The target was the flagellar protein FliJ from Micrococcales, possibly a single domain of it.

Target sequence: MKRSFSLAGLLRVREIQERAAAQRLSRAVIDAQHTEARDRSLRAHLSAVGSEAVDVRSLAALAAARVAGRTLLVDLTTLSELQKRTVDEARTEHAEARRAMRGLDRLAEAHALRMRTAELHAEQTELDEIGSRTSSTTTEDHA

Starting binder sequence: MSEKKKEKALRHAYAILEALEAIRKNLAYNIEEYKEEGDDEGAEDAKKRREPVEDFIEAIKALIKELES

Computed backbone of the complex, before any changes:
């Protein structure tokens, strides 16, 4: 009983940990995808506003936008690389949490099987004893 | 992301927005000048140039909103 209660409590903790790891992984993936989408969008828009699209009075503004845009692209690329590492770390943590939870599930299943097997043996022994007493007791009202 | 890197990215994003708004303003002046001169081809060309600038302004505003959240 004490061992079964302790195992159930530990399984509950592992399930909570697995769920938290899954949530962290999901958030990390979403963040990485958003950054990559913003990187692609910025590159496309910088390319779409070419120097032929502006008059002479706008050339300085376009140059300023391009300088700031290239710097921002470096920052987004750096962030994307960090986010990929965070995804990899979250994926590893999630896999570990799942493995720990499945390990406890297998242990719980093995214990349940042993208990069921012992229960079946006890029932068969009881039935064998009842059958033997019934055969041996011919004239007495003795069960 | 660190707060320093986020603040740096925001400064550059706002610099882009400011520059694009200046370009948009200049295109608006050009469109009006072409109309006053009766140069329909020039006005139409300036209007076409405005489209990618407007699209970029919207995209950079969306990026700024994401970085501030």
């Amino acid at each position: 009983m004490k061992r079964s209660f302790s195992l159930a409590g530990l399984l509950r903790v592992r399930e909570i940990q697995e769920r938290a790891a899954a949530q962290r992984l999901s958030r990390a993936v979403i963040d990485a995808q958003h950054t990559e989408a913003r990187d692609r969008s910025l590159r496309a828009h910088l390319s779409a506003v070419g120097s032929e699209a502006v008059d002479v009075r706008s050339l300085a503004a376009l140059a300023a936008a391009r300088v700031a845009g290239r710097t921002l692209l470096v920052d987004l690329t750096t962030l994307s690389e960090l986010q990929k590492r965070t995804v990899d770390e979250a994926r590893t943590e999630h896999a570990e949490a799942r493995r720990a939870m499945r390990g406890l599930d297998r242990l719980a299943e093995a214990h349940a099987l042993r208990m069921r097997t012992a229960e079946l043996h006890a029932e068969q022994t009881e039935l064998d004893e009842i059958g033997s007493r019934t055969s041996s007791t011919t004239t007495e009202d003795h069960a | 992301m660190s707060e320093k890197k986020k603040e740096k990215a925001l400064r550059h994003a706002y610099a882009i927005l400011e520059a694009l708004e200046a370009i948009r303003k200049n295109l608006a002046y050009n469109i009006e000048e072409y109309k006053e001169e009766g140069d329909d081809e020039g006005a139409e060309d300036a209007k076409k140039r405005r489209e990618p600038v407007e699209d970029f302004i919207e995209a950079i505003k969306a990026l700024i909103k994401e970085l501030e959240s």

All structures and binding outcomes described here came from computational prediction, and none was measured.

## Candidate 1

Changing isoleucine 16 to tryptophan, in the binder's first helix, gave a poorer predicted binder than the starting design. Ile16 had rested against the target's Ala68, Gly69 and Leu72, whereas the variant could not be placed with confidence. Alanine and glycine let a neighbouring helix approach closely, and the bulky indole ring probably needed more room than that allowed.

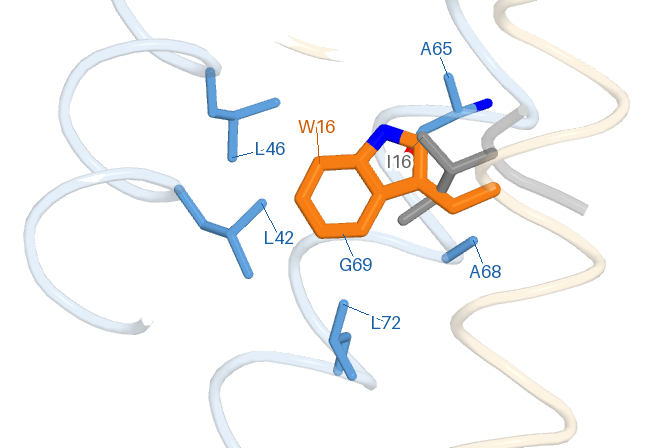
Isoleucine 16 to tryptophan near the target's Ala68, Gly69 and Leu72, with the old side chain gray, the new one orange and target residues blue. Each close-up shows one of several predicted models, with close polar atoms joined by dashes; the discussion ignores those that don't recur across predictions.

## Candidate 2

With phenylalanine 56 changed to arginine in the second helix, the design was a poorer predicted binder. The ring had covered the target's Leu42, His45, Leu46 and Val49, and no reliable arrangement emerged without it. A charged group likely suited this mostly hydrophobic patch badly.

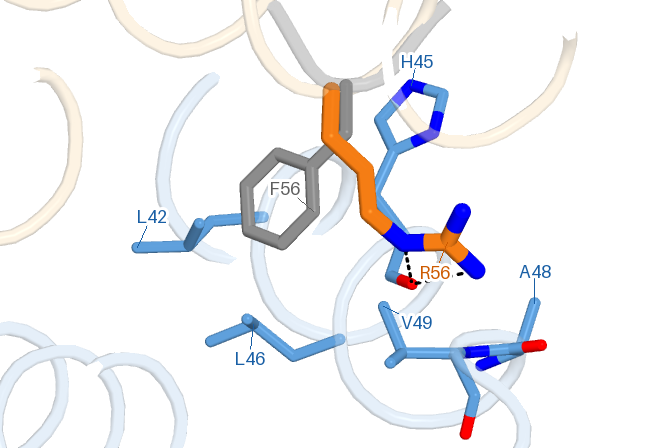
Phenylalanine 56 to arginine beside the target's Leu42, His45, Leu46 and Val49.

## Candidate 3

Phenylalanine 56 to asparagine also produced a poorer predicted binder, and its placement was uncertain. Asparagine is neutral, so charge could not be the whole problem at this position. Its short, polar side chain presumably could not replace the ring's broad contact with the target's leucines and valine.

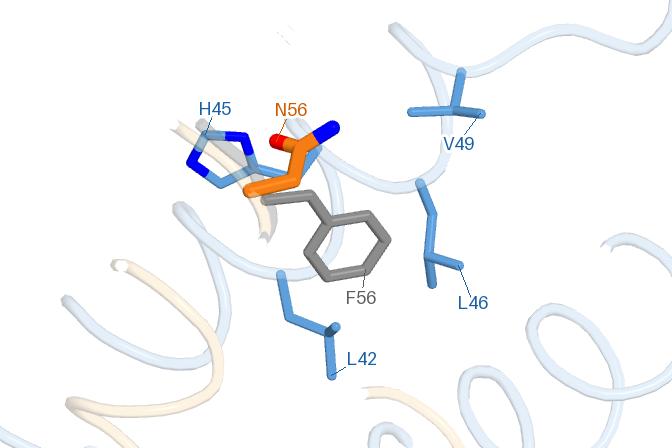
Phenylalanine 56 to asparagine, overlaid on the earlier pose, with the target's Leu42, His45, Leu46 and Val49.

## Candidate 4

Alanine 9 to valine, proline 52 to alanine and aspartate 55 to glycine together made a poorer predicted binder. In the first helix, Ala9 had grazed the target's Leu72 and Asp75. In the second, Pro52 had met the target's Ala48, and the binder's Asp55 had brushed His45. The variant had no dependable binding position. Valine and glycine both favor helices less than the residues they replaced, but no single substitution could be blamed.

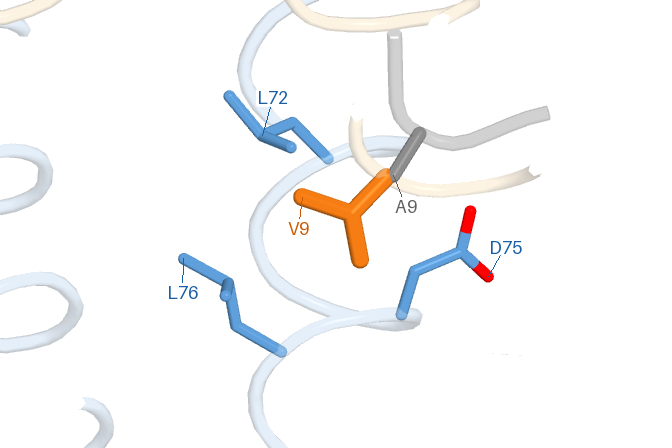
Alanine 9 to valine near the target's Leu72, Asp75 and Leu76.

## Candidate 5

The combination of alanine 19 to glutamate, phenylalanine 56 to histidine and glutamate 66 to leucine was a poorer predicted binder, with no well-defined complex. Ala19, in the first helix, had faced the target's Ala61 and Ala65, while Glu66, near the end of the second, had formed a salt bridge with the target's Arg38. Added charge beside the alanines, a more polar ring on the leucine patch or the missing salt bridge might each have contributed.

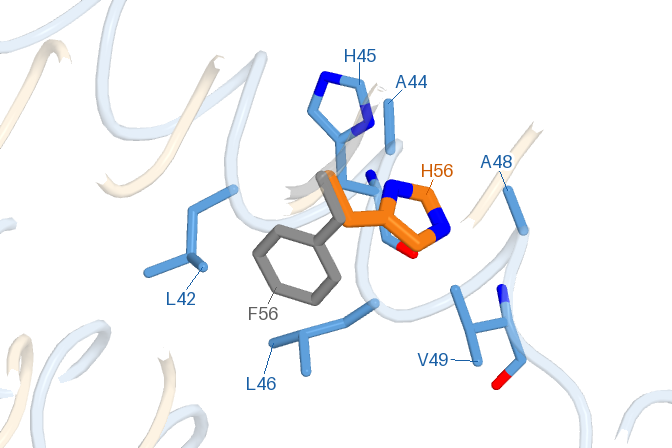
Phenylalanine 56 to histidine, superimposed on the earlier pose, beside the target's Leu42, His45, Leu46 and Val49.

## Candidate 6

Serine 2 to valine, at the start of the first helix, gave a far better predicted binder. Ser2 had made no consistent contact, and Val2 lightly touched the target's Leu79 and Leu82. A nonpolar side chain may have helped settle this end of the helix against the leucines, although so light a contact did not fully explain the gain. This became the best design so far, and Val2 was carried forward.

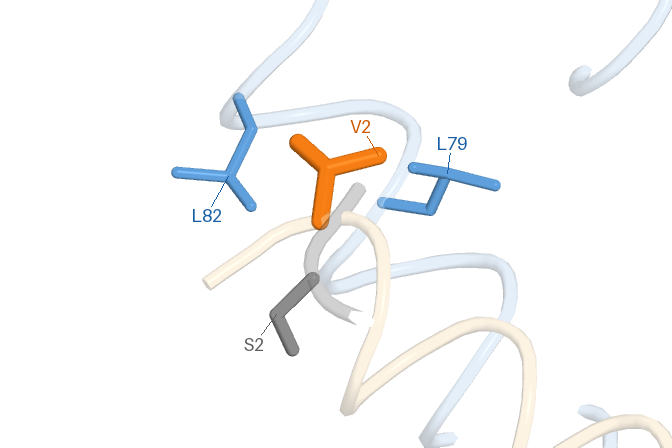
Serine 2 to valine next to the target's Leu79 and Leu82.

## Candidate 7

Asparagine 30 to arginine, phenylalanine 56 to methionine and glutamate 66 to glutamine yielded a far poorer predicted binder than the best design so far. Asn30, in the first helix, had hydrogen-bonded to the target's Asp55 and Arg57, and Glu66 had paired with Arg38. The variant's position on the target was unresolved. Arg30 might have been repelled by Arg57, Met56 lacked a flat ring and Gln66 could not form a salt bridge, but these effects were not separable.

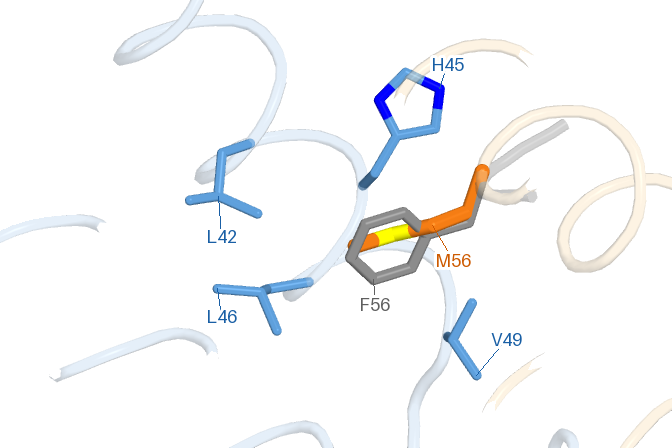
Phenylalanine 56 to methionine, laid over the earlier pose, with the target's Leu42, His45, Leu46 and Val49.

## Candidate 8

After the substitution of alanine 9 to glycine, the design was a far poorer predicted binder and could not be docked convincingly. Ala9 had only skimmed the target's Leu72 and Asp75, so lost contact seemed too small an explanation. Glycine's flexibility may have weakened the first helix where it met the target.

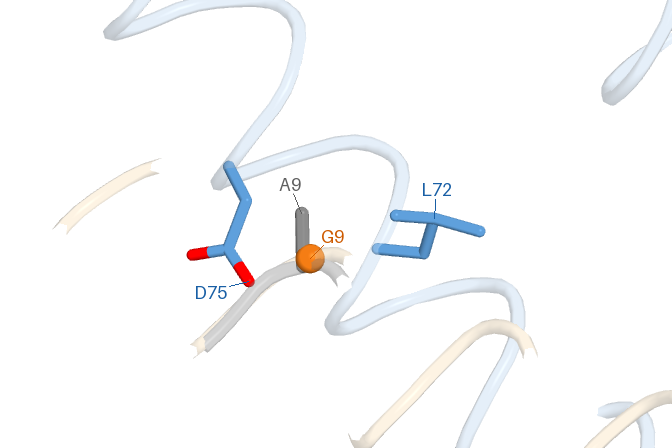
Alanine 9 to glycine, overlaid on the earlier pose, near the target's Leu72 and Asp75.

## Candidate 9

Alanine 59 to threonine, in the second helix, resulted in a poorer predicted binder. Thr59 kept alanine's contact with the target's His45 and added a hydrogen bond to it. Further hydrogen bonds appeared from the binder's His12 to the target's Asp75, and from Glu66 to the target's His34. These contacts did not explain the decline, which might have reflected threonine's weaker preference for helices.

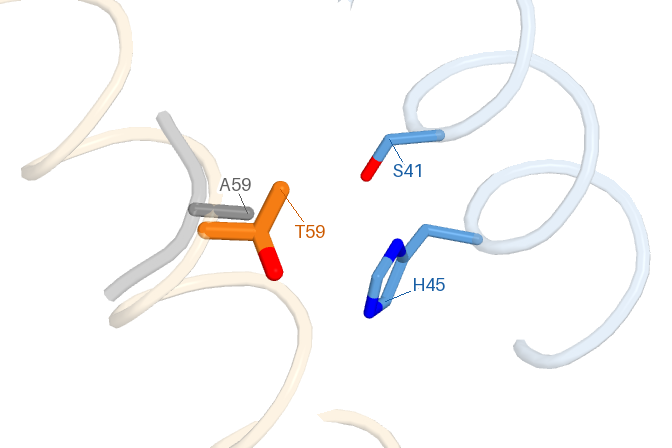
Alanine 59 to threonine beside the target's Ser41 and His45.

## Candidate 10

Changing the binder's aspartate 55 to lysine made it a better predicted binder. Both side chains only brushed the target's His45, so direct contacts did not account for the improvement. Lysine favors helices more than aspartate does and could have steadied the second helix right next to Phe56. The best design so far now carried Val2 and Lys55.

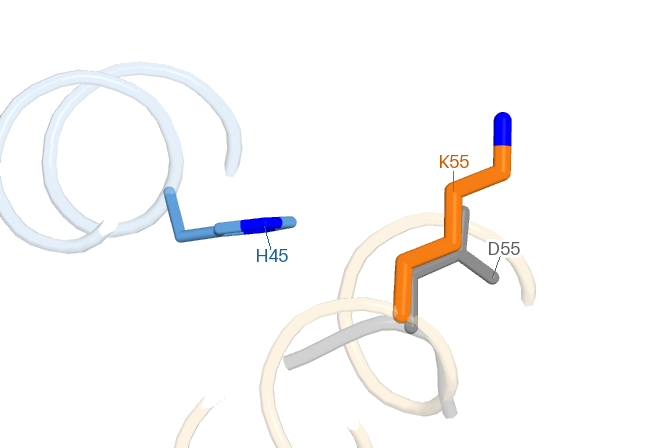
Aspartate 55 to lysine near the target's His45.

## Candidate 11

Isoleucine 60 to arginine, in the second helix, was a far poorer predicted binder. Ile60 had made marginal contact with the target's Leu72. The variant sat differently on the target, with Arg60 hydrogen-bonded to the backbone of Arg57, well away from Leu72. A long, charged side chain probably did not fit the hydrophobic surroundings of the original arrangement.

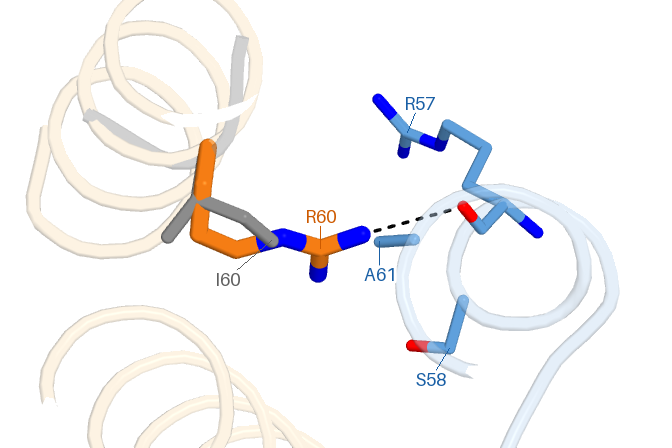
Isoleucine 60 to arginine, with the old binder laid onto the new pose, beside the target's Arg57, Ser58 and Ala61.

## Candidate 12

A change of proline 52 to serine left a far poorer predicted binder. Pro52 had lain against the target's Ala48, and the serine variant found no convincing fit. Proline's compact, nonpolar ring may have supplied both a snug contact and a local backbone shape that serine could not reproduce.

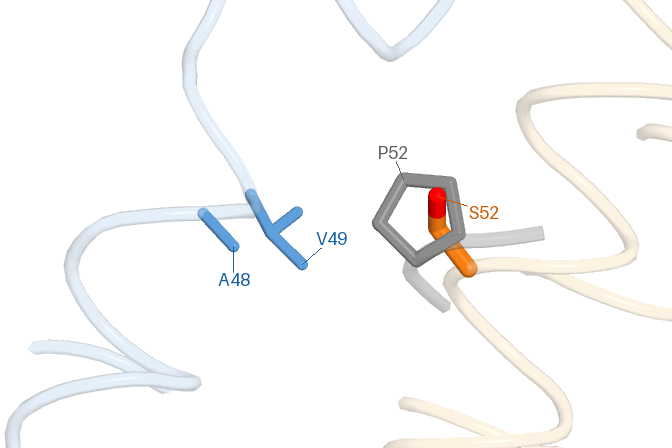
Proline 52 to serine, superimposed on the earlier pose, near the target's Ala48 and Val49.

## Candidate 13

Together, isoleucine 16 to glutamate, glutamate 33 to tyrosine and arginine 49 to glutamate gave a far poorer predicted binder, whose placement was unreliable. Glu33, late in the first helix, had no stable contact in the best design so far, and Arg49, in the second, had leaned on the target's Ala53. Burying a carboxylate against the target's Ala68, Gly69 and Leu72 was a plausible cost of Glu16, though it was not isolated.

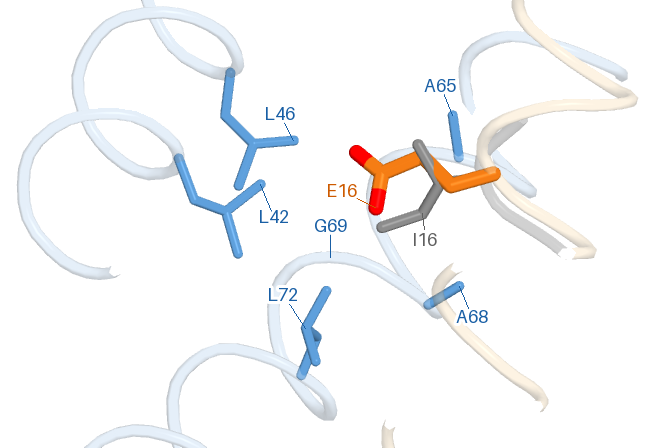
Isoleucine 16 to glutamate, laid over the earlier pose, with the target's Ala68, Gly69 and Leu72.

## Candidate 14

On its own, phenylalanine 56 to histidine made a far poorer predicted binder. Phe56 had been seated on the target's Leu42, His45 and Leu46, and the histidine variant could not be confidently positioned. Keeping an aromatic ring was not enough, perhaps because imidazole is smaller and more polar.

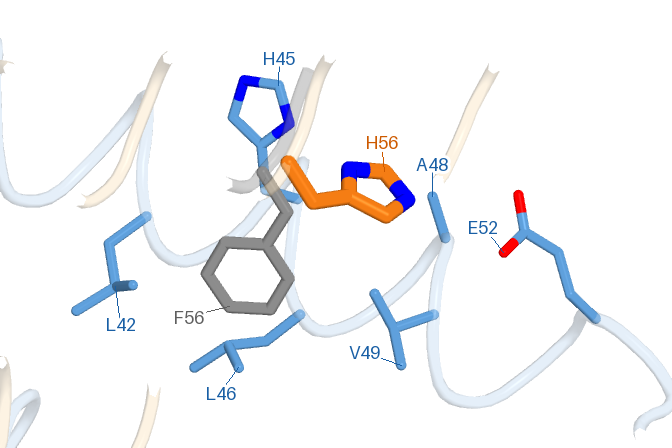
Phenylalanine 56 to histidine beside the target's Leu42, His45, Leu46 and Val49.

## Candidate 15

The candidate with lysine 8 to serine, alanine 9 to glutamine and isoleucine 16 to glutamate, all in the first helix, was a far poorer predicted binder. Lys8 had formed a salt bridge with the target's Asp75, which serine could not make. Gln9 added bulk near the target's Leu72, and Glu16 again brought charge to a nonpolar surface. No trustworthy complex emerged, and each substitution's share remained unknown.

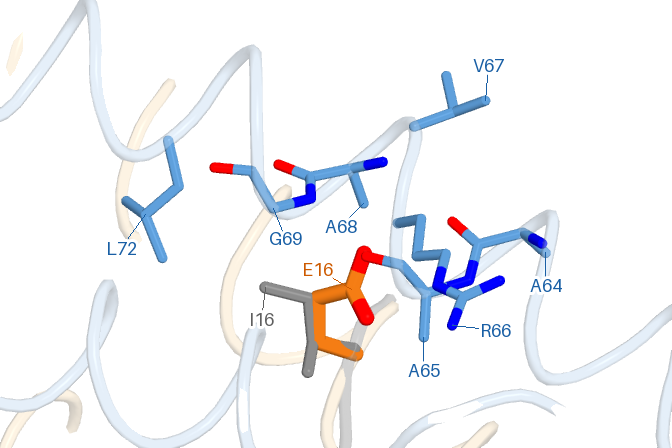
Isoleucine 16 to glutamate, overlaid on the earlier pose, near the target's Ala65, Ala68, Gly69 and Leu72.

## Candidate 16

Phenylalanine 56 to threonine proved a far poorer predicted binder, with its binding position left in doubt. Threonine's short, partly polar side chain probably could not span the target's Leu42, His45 and Leu46. Like the other replacements here, it lacked phenylalanine's broad nonpolar face.

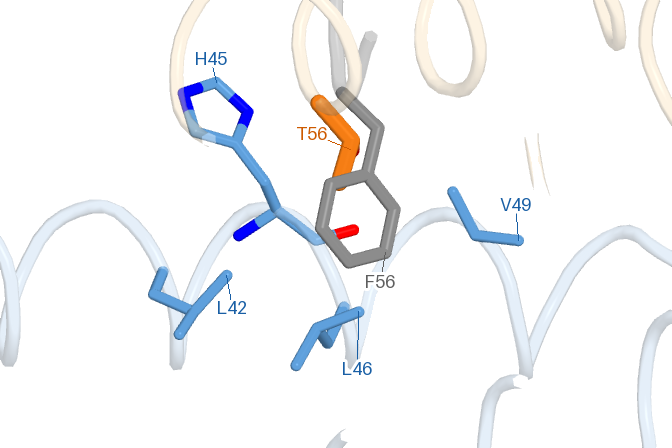
Phenylalanine 56 to threonine with the target's Leu42, His45, Leu46 and Val49.

## Candidate 17

Alanine 13 to phenylalanine, in the first helix, led to a far poorer predicted binder. Ala13 had just reached the target's Leu72, and the variant had no clear place on the target. Although phenylalanine suits leucine chemically, its ring likely crowded a narrow gap between the helices.

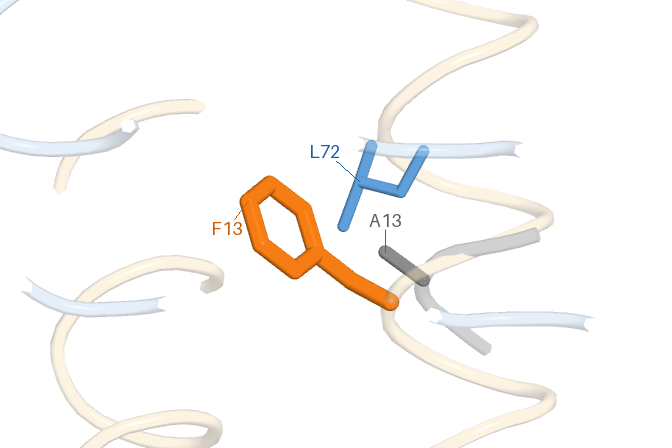
Alanine 13 to phenylalanine next to the target's Leu72.

## Candidate 18

Alanine 19 to lysine, arginine 49 to valine and glutamate 66 to methionine together produced a better predicted binder, and all were kept. Lys19 lay against the target's Ala65 and Ala68, where alanine had met Ala61 and Ala65. The binder's Val49 retained the contact with Ala53 and added Val54 in the same target loop. Met66 gave up the salt bridge to Arg38 but nestled against the target's His34, Thr35 and Arg38.

Elsewhere, the binder's Lys5, Lys6 and Leu27 gained contacts with the target's Leu82, Leu79 and Asp55, respectively. Ile16 lost touch with the target's Gly69, and both Ile23 and the hydrogen bond from Asn26 parted from Ser58. Broader nonpolar contact, including from lysine's carbon chain, may have outweighed these losses, but no one substitution could be credited.

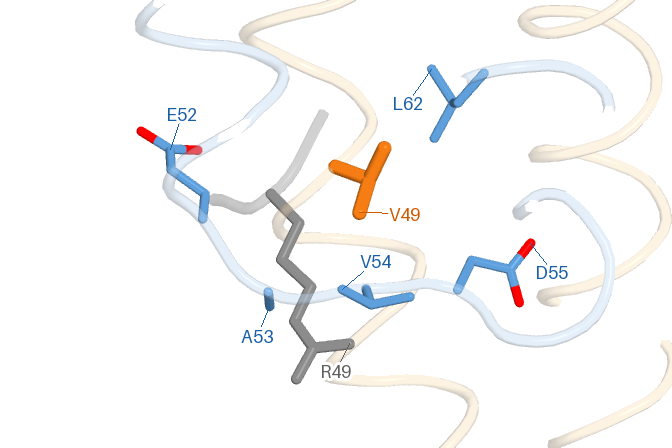
Arginine 49 to valine beside the target's Ala53, Val54 and Asp55.

## The resulting design

Candidate 18 was the best overall and a far better predicted binder than the start, with a confidently modelled interface. It carried Val2, Lys19, Val49, Lys55 and Met66.

Final binder sequence: MVEKKKEKALRHAYAILEKLEAIRKNLAYNIEEYKEEGDDEGAEDAKKVREPVEKFIEAIKALIKMLES

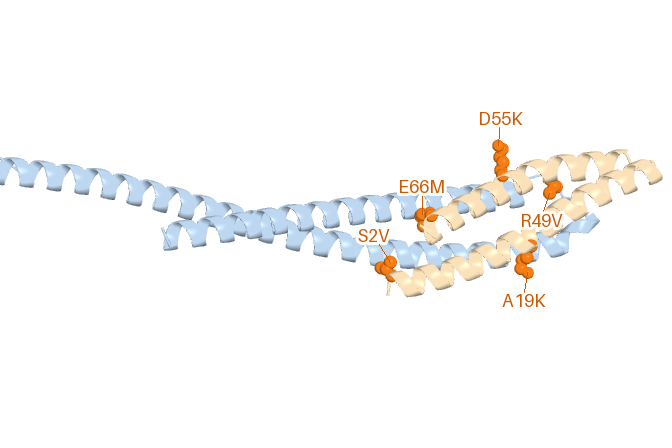
The whole final complex, with the target pale blue, the binder pale orange and side chains that differ from the start as orange spheres.

The predictions favored two intact helices presenting well-fitted, largely nonpolar faces. Along the first, they favored valine at position 2 by the target's Leu82, small alanines at 9 and 13 by Asp75 and Leu72, and isoleucine at 16 against Ala68 and Leu72. Ile23, never varied, extended this face to the target's Ala61 and Leu62.

Along the second helix, the clearest preference was for a large, nonpolar ring at 56, over the target's Leu42, His45, Leu46 and Val49. Proline at 52, lysine at 55, alanine at 59 and isoleucine at 60 were also favored, while the unvaried Leu63 met the target's Arg38, Leu72 and Leu76. Lys19, Val49 and Met66 were supported only as a set.

Polar contacts complemented this packing in the final model, although their individual value was untested. The binder's His12 hydrogen-bonded to the target's Asp75, Asn30 and Tyr34 did so to Asp55, and Glu33 and Glu37 formed salt bridges with Arg57.

The predictions disfavored bulky rings at 13 and 16, glycine at 9, serine at 52, polar or charged residues at 56, and arginine at 60. Extra hydrogen bonds did not by themselves make a better predicted binder.